Engineer: The target is a fimbrial-type adhesion domain-containing protein from Acinetobacter: MRNITQYILSIVVIFYVSNLSTTYAVDNKLEVVNLTLSGNITEKTCGVLNTEQDKKIELGTIRLGKGMFKGDRSPRVQIPFAVSSCPANGLVTITFTGTNDTVDNQLLAIDNVPKKAKNIAIEISDIDKKRVVLGQKSVPIKADANGNASLIFYANYFVTKDEAEPGVGNAKMQFSVQYE

The starting nanobody, numbered sequentially along its chain, is: EVQLLESGGGEVQPGGSLRLSCAASGFTVSDSIMSWYRQAPGKQREWVSTIVSDGTTLYAESVKGRFTISRDNAKNTLYLQMSSLRAEDTAVYYCAKLVEFRTSDGKYYEPKYYWGQGTLVTVKP

Here is the predicted structure of the unmutated complex.
Amino acid sequence: MRNITQYILSIVVIFYVSNLSTTYAVDNKLEVVNLTLSGNITEKTCGVLNTEQDKKIELGTIRLGKGMFKGDRSPRVQIPFAVSSCPANGLVTITFTGTNDTVDNQLLAIDNVPKKAKNIAIEISDIDKKRVVLGQKSVPIKADANGNASLIFYANYFVTKDEAEPGVGNAKMQFSVQYE
Amino acid sequence: EVQLLESGGGEVQPGGSLRLSCAASGFTVSDSIMSWYRQAPGKQREWVSTIVSDGTTLYAESVKGRFTISRDNAKNTLYLQMSSLRAEDTAVYYCAKLVEFRTSDGKYYEPKYYWGQGTLVTVKP
């Protein structure tokens, strides 16, 4: 007699716990998968190595909490470049170009697709994590005595207005390499 | 103190293979920008390959498809697997750690390389 009552209570508890687990997920994930970086050598002063003309940078799925505020950033992901045939000890710059974000025109707009994230753009920064303004030359990097340089930039999502909304955050941009 | 120790060089016939190793200490390889360079007699040191912290790899065009850069994070060791070796690959090969420094006047970034001692690779004619 006690065993039947225990089974009934156990069944009810199992159902209750299972249903409770599915109803309390708080998920403000940014479902972003890829930043596609396409390189064209538009300035023929230095060569970008052929294997690095097209880059695919995965920014990953970013959890955006409710109440995320303007100026908040996702974790930075490296964008490495290797260049060769630059003038020895010459100064090299990169310019990143693409569609400017309508709220912060220094930033790269994410692709305009159904289910795109809202109040989110892509920020590029240099190795000191200072913003590289879209369309402007980077702080120069000195090529070595052999005309080689390794350049490291970062990409991250940037909240352009309070209360970012989850969605697709794919984007495209181009780069060009110059020497001065 | 950053230390880099290359090994695995030697003589090989054309078309042969070698694997170079670079044992690192004083820093974590998986958190760093790591490169291989080489210097042939009478020539300047040239870039061969780079691996960055996220595992992205870069290659000089002259070695792409023949050389593979990799690392073993548990051993804190960088590798260069070389195959289809040619006489032009004869050089001293150097492991390098790259750090970019802003100049004191703030006008540009300058690379600083931490070099190993090098290991000689000779591809017989």

Analyst: All structures and outcomes here come from computation, not experiment.

Engineer: The first trial swaps lysine 107 to tryptophan in the binder's CDR3, where the lysine just grazes the target's Val139 and Pro140. Is this variant a stronger binder?

Analyst: No, it's predicted to be far weaker. No reliable pose emerges, so contacts can't explain the loss.

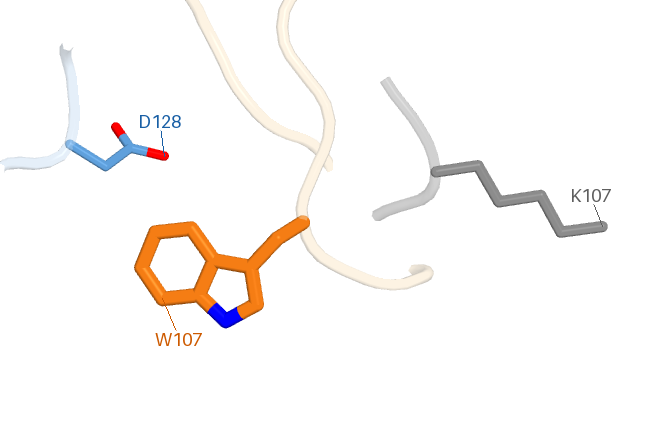
Lysine 107 (gray) to tryptophan (orange), overlaid on the earlier pose, with target Asp128 (blue). In every panel, a dashed line is a polar contact in that particular model; the text counts only contacts that most of the models share.

Engineer: Glu110 in CDR3 rests against the target's Lys142. What's swapping glutamate 110 to tryptophan likely to do to binding?

Analyst: Likely diminish it greatly. The variant's placement is uncertain, but a bulky ring may fit poorly beside that lysine.

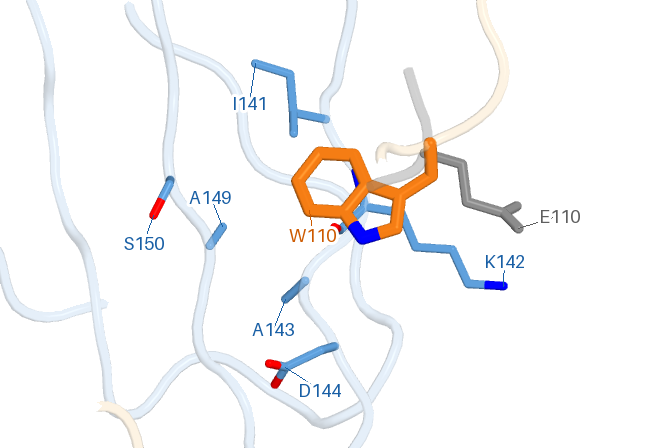
Glutamate 110 to tryptophan, overlaid on the earlier pose, with target Ile141, Lys142 and Asp144.

Engineer: CDR3's Tyr109 hydrogen-bonds to the target's Asp126 and Asp128, packs against Ile127, Asp128, Val139 and Ile141, and pairs backbones with Pro140 and Lys142. Does tyrosine 109 to alanine reduce affinity?

Analyst: Yes, it reduces predicted affinity. There's no dependable pose, but alanine presumably forfeits the ring's packing and the hydroxyl's hydrogen bonds.

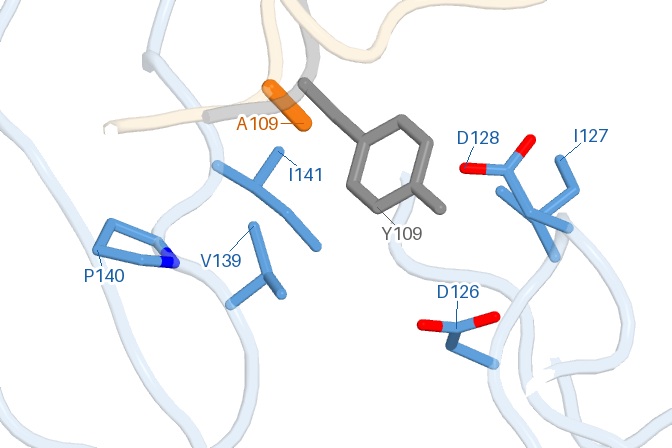
Tyrosine 109 to alanine, with target Asp126, Ile127, Asp128 and Ile141.

Engineer: Leu98 in CDR3 touches the target's Ser150. Is the leucine 98 to phenylalanine variant a stronger binder?

Analyst: No, it's modelled as weaker, with no settled pose. The ring may be too large here. The starting design remains the baseline.

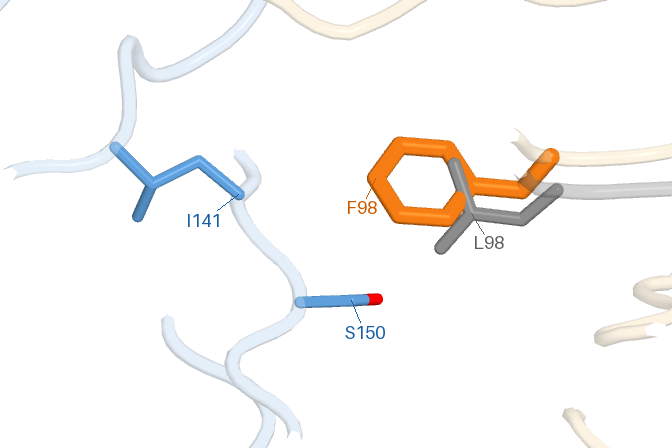
Leucine 98 to phenylalanine, with target Ile141 and Ser150.

Engineer: Pro111 in CDR3 lies against the target's Lys142. What's proline 111 to glutamine likely to do to binding?

Analyst: The prediction is a large gain, and this becomes the baseline. Gln111 packs against the target's Ile141 and Ala149 and hydrogen-bonds to the backbone of Lys142, Asn148 and Ser150. Its amide can both donate and accept hydrogen bonds, which probably suits these strands. The binder's Glu110 loses its contact, while in CDR2, Ser53 and Asp54 gain backbone hydrogen bonds to target Gln78, and Leu58 reaches target Phe81.

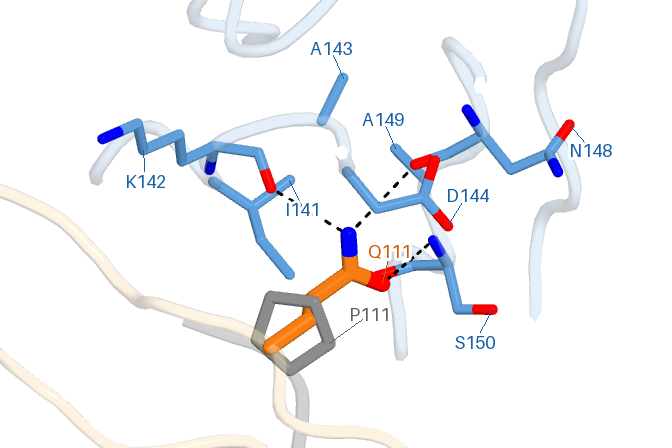
Proline 111 to glutamine, with target Ile141, Lys142, Asn148, Ala149 and Ser150.

Engineer: With that amide bonded to the target's backbone, does glutamine 111 to leucine reduce affinity?

Analyst: Yes, computed affinity falls sharply. Leucine keeps only the contact with target Ile141. It's similar in size but nonpolar, suggesting that the hydrogen bonds matter more than filling the space.

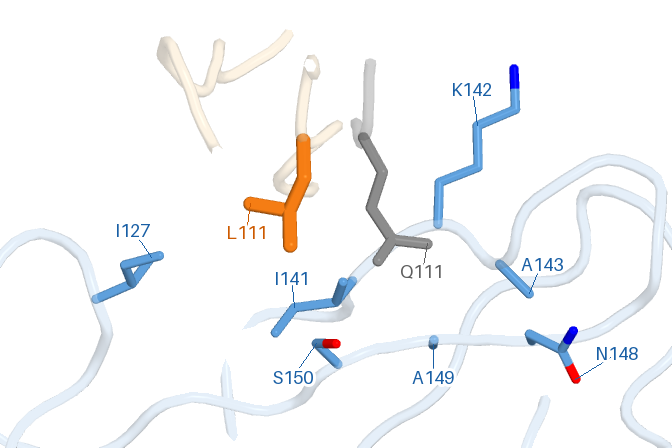
Glutamine 111 to leucine, with target Ile141, Lys142, Asn148 and Ser150.

Engineer: Arg102 in CDR3 touches the target's Val139 and sits near Lys130, another positive charge. Is the arginine 102 to glutamate variant a stronger binder?

Analyst: No, it's predicted to be weaker. Glu102 makes no lasting contact, perhaps because the target's Asp126 and Asp128 repel it. Elsewhere the binder's Tyr109 and Tyr113 gain contacts, but Glu100 loses target Ile141 and Gln111 loses its bond to target Asn148.

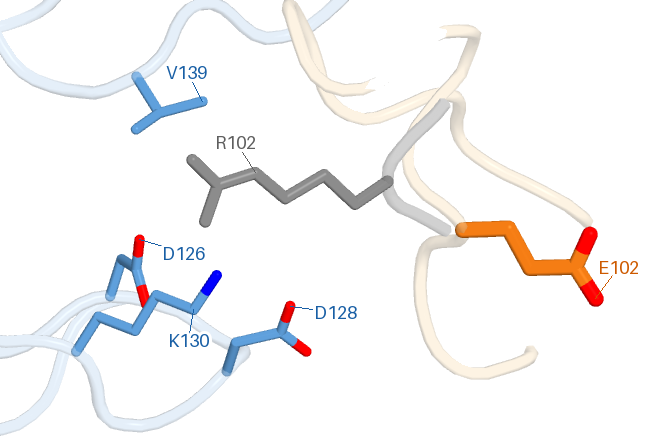
Arginine 102 to glutamate, with target Asp126, Asp128, Lys130 and Val139.

Engineer: Leu58 in CDR2 sits on the target's Pro80 and Phe81. What's leucine 58 to isoleucine likely to do to binding?

Analyst: It's expected to enhance it, and the swap joins the baseline. Ile58 keeps both contacts and adds target Asn50, although the binder's Glu61 now lies near the target's similarly charged Glu52. Branching closer to the backbone may fit this surface better.

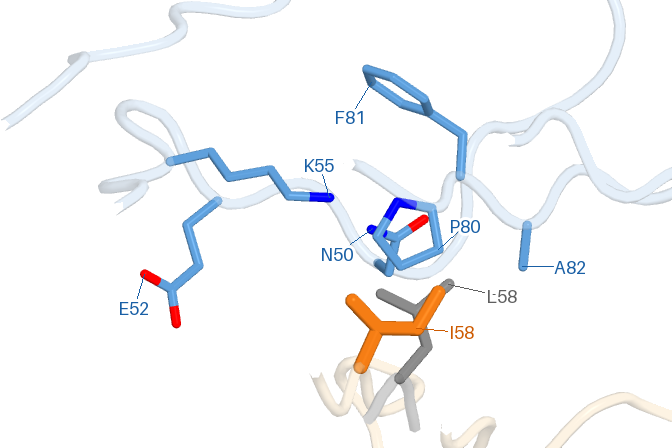
Leucine 58 to isoleucine, with target Asn50, Pro80 and Phe81.

Engineer: The binder's Leu98 now only brushes target Ser150. Does leucine 98 to serine reduce affinity?

Analyst: No, predicted affinity stays about level, so leucine stays. Ser98 has no stable contact, while the binder's Tyr37 and Tyr113 pick up target Asn148 and Asp144, respectively. This position seems to tolerate shrinking better than added bulk.

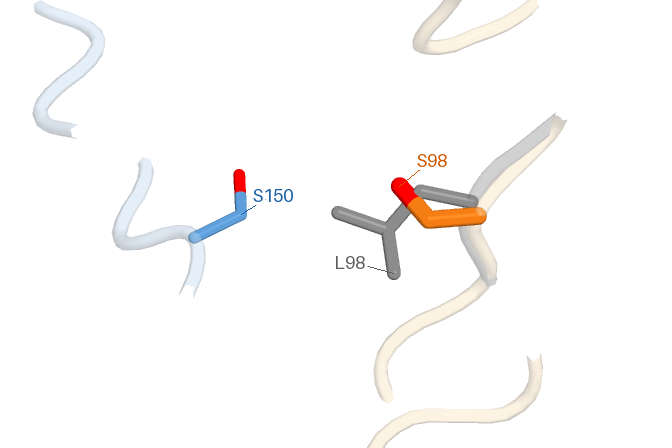
Leucine 98 to serine, with target Ser150.

Engineer: The binder's Gln111 still bonds to the target's backbone at Lys142, Asn148 and Ser150. Is the glutamine 111 to glutamate variant a stronger binder?

Analyst: No, it's modelled as far weaker and can't be placed reliably. Glutamate has nearly the same shape but can't donate hydrogen bonds, and its charge would probably sit badly against backbone carbonyls.

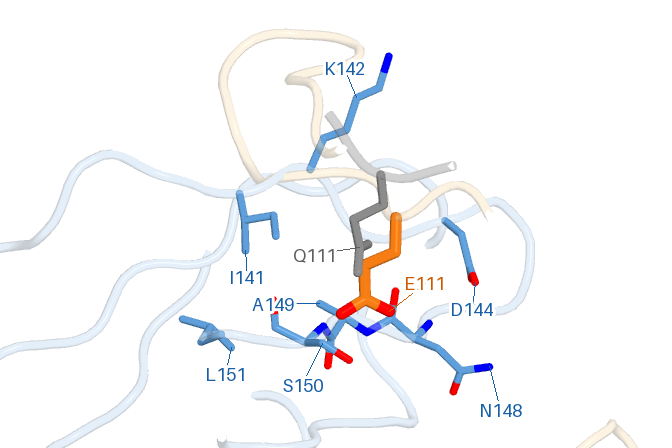
Glutamine 111 to glutamate, overlaid on the earlier pose, with target Lys142, Asn148 and Ser150.

Engineer: Glu100 in CDR3 leans on the target's Ile127 and Ile141. What's glutamate 100 to isoleucine likely to do to binding?

Analyst: Likely enhance it, so this becomes the baseline. Ile100 keeps both contacts and adds target Ser150. A hydrophobic side chain plausibly suits those isoleucines better than a charged one. The binder's Tyr113 also meets target Asp144, and the pairing of binder Glu61 with target Glu52 disappears.

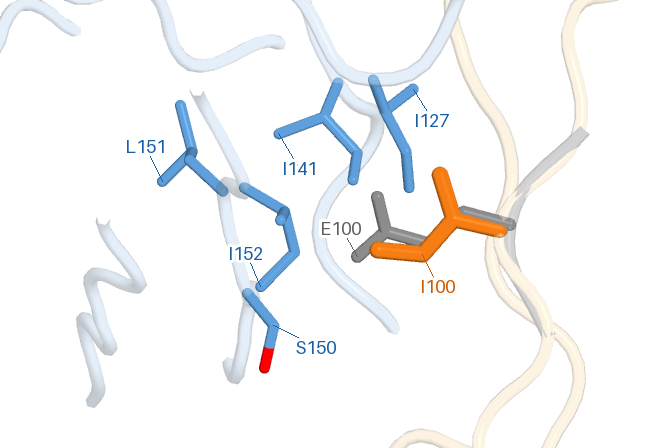
Glutamate 100 to isoleucine, with target Ile127, Ile141 and Ser150.

Engineer: Thr56 in CDR2 touches the target's Pro80. Does threonine 56 to valine reduce affinity?

Analyst: No, it leaves computed affinity about as is, and the baseline stands. The similarly shaped valine makes the same contact, so the hydroxyl seems dispensable.

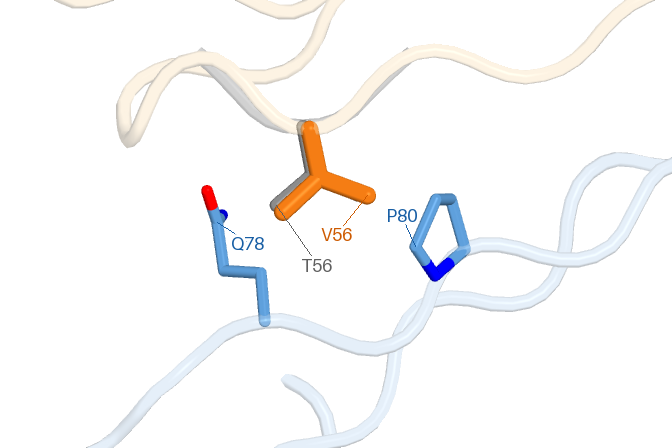
Threonine 56 to valine, with target Gln78 and Pro80.

Engineer: Tyr108 in CDR3 lies against the target's Leu91, Pro140 and Lys142. Is the tyrosine 108 to arginine variant a stronger binder?

Analyst: No, it's predicted to bind about as well, so tyrosine stays. Arginine keeps target Pro140, loses Leu91 and brings its positive charge near Lys142. The binder's Glu110 regains contact with that lysine, which may compensate.

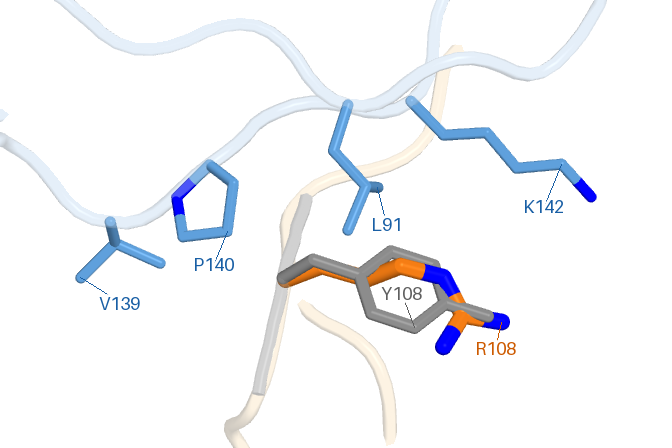
Tyrosine 108 to arginine, with target Leu91, Pro140 and Lys142.

Engineer: The binder's Ile100 contacts target Ile127, Ile141 and Ser150. What's isoleucine 100 to phenylalanine likely to do to binding?

Analyst: Likely nothing much, and isoleucine is kept. The ring holds those contacts and adds target Ile152, while the binder's Arg45 gains a backbone hydrogen bond to target Asn148. Either hydrophobic residue appears to satisfy this patch.

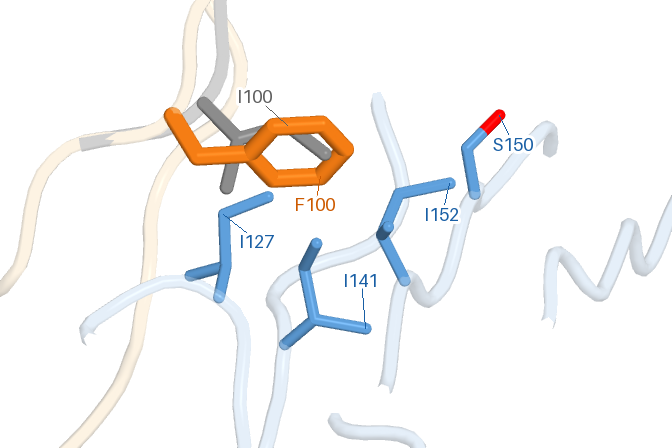
Isoleucine 100 to phenylalanine, with target Ile127, Ile141, Ser150 and Ile152.

Engineer: The binder's Ile58 now nestles against target Thr51, Pro80 and Phe81. Does isoleucine 58 to tyrosine reduce affinity?

Analyst: Yes, the predicted drop is large. Tyrosine retains only Pro80, and the binder's framework Trp47 loses target Ala82. The ring is probably too big for a space that takes leucine or isoleucine.

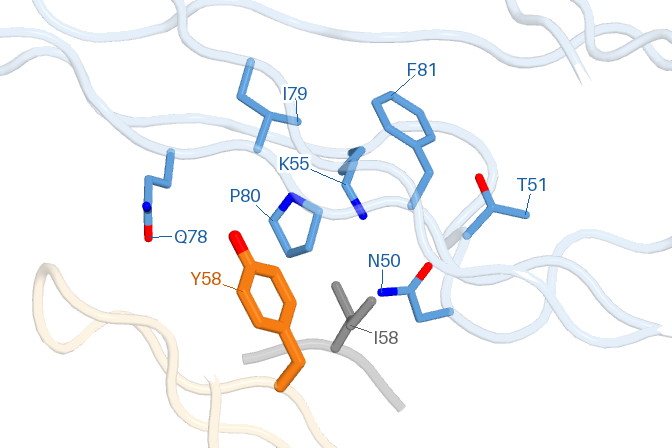
Isoleucine 58 to tyrosine, with target Thr51, Pro80 and Phe81.

Engineer: Val52 in CDR2 rests on the target's Gln78 and Pro80. Is the valine 52 to tryptophan variant a stronger binder?

Analyst: No, it's computed to be far weaker. Tryptophan touches target Pro80, Phe81 and Ile152, and the binder's Ile33 also reaches Ile152. But the binder's Trp47 loses target Asn50 and Ala82, and Ser53 loses its backbone bond to target Gln78. The added bulk may push its neighbours out of place.

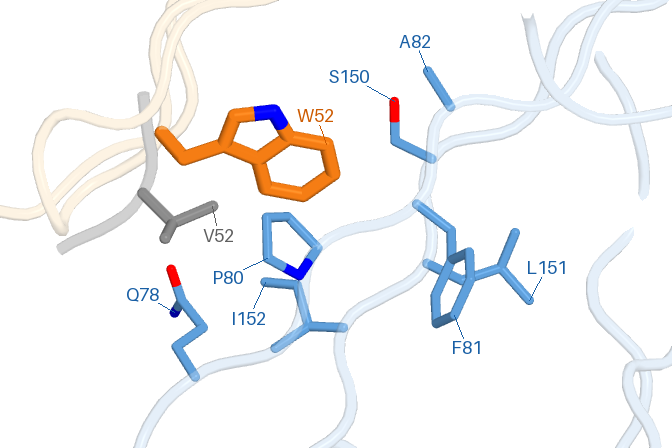
Valine 52 to tryptophan, with target Gln78, Pro80, Phe81 and Ile152.

Engineer: The binder's Arg102 still touches target Val139, near Lys130. What's arginine 102 to tyrosine likely to do to binding?

Analyst: Likely little, so the baseline holds. Tyrosine keeps the Val139 contact and removes the positive charge, suggesting that repulsion from Lys130 costs little.

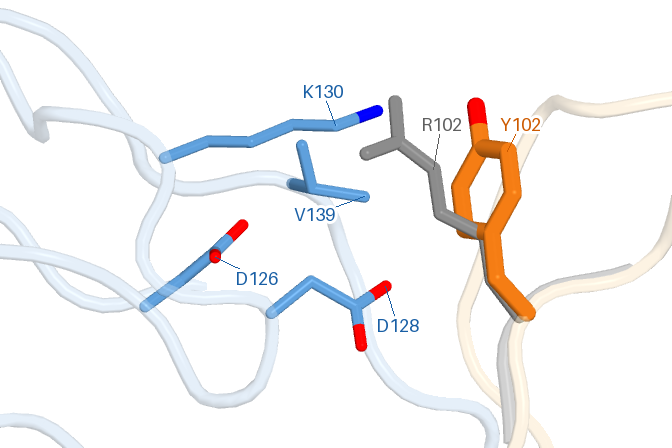
Arginine 102 to tyrosine, with target Asp126, Asp128, Lys130 and Val139.

Engineer: Taking that same arginine beside target Val139, does arginine 102 to asparagine reduce affinity?

Analyst: No, modelled affinity is about unchanged, and arginine stays. Asparagine merely skims target Asp128, so the Val139 contact seems optional. That points to negative charge as the likely trouble with glutamate here.

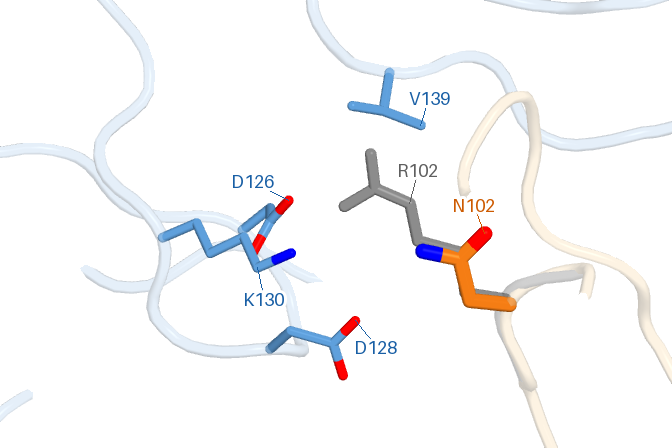
Arginine 102 to asparagine, with target Asp126, Asp128, Lys130 and Val139.

Engineer: Which design comes out best overall?

Analyst: The one combining proline 111 to glutamine, leucine 58 to isoleucine and glutamate 100 to isoleucine. It has a confidently modelled interface and is predicted to bind far better than the start: EVQLLESGGGEVQPGGSLRLSCAASGFTVSDSIMSWYRQAPGKQREWVSTIVSDGTTIYAESVKGRFTISRDNAKNTLYLQMSSLRAEDTAVYYCAKLVIFRTSDGKYYEQKYYWGQGTLVTVKP

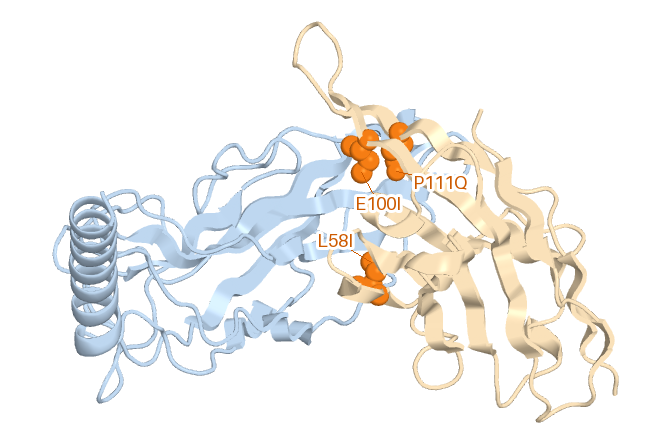
The final complex, with the target pale blue, the binder pale orange and the side chains that differ from the start as orange spheres.

Engineer: What does this target want from a binder?

Analyst: In CDR3, the predictions favor glutamine at 111 to bond with the target's backbone, tyrosine at 109 to reach target Asp126 and Asp128, and a hydrophobic residue at 100 against target Ile127 and Ile141. In CDR2, they favor compact, branched side chains around target Pro80, valine at 52 and isoleucine at 58, with Ser53 and Asp54 bonding to target Gln78.

Binder positions 56, 98, 102 and 108 allow some variation. The predictions argue against negative charge at 102 or 111, losing the amide at 111 or the ring at 109, and bulky aromatics at 52, 58, 98, 107 or 110.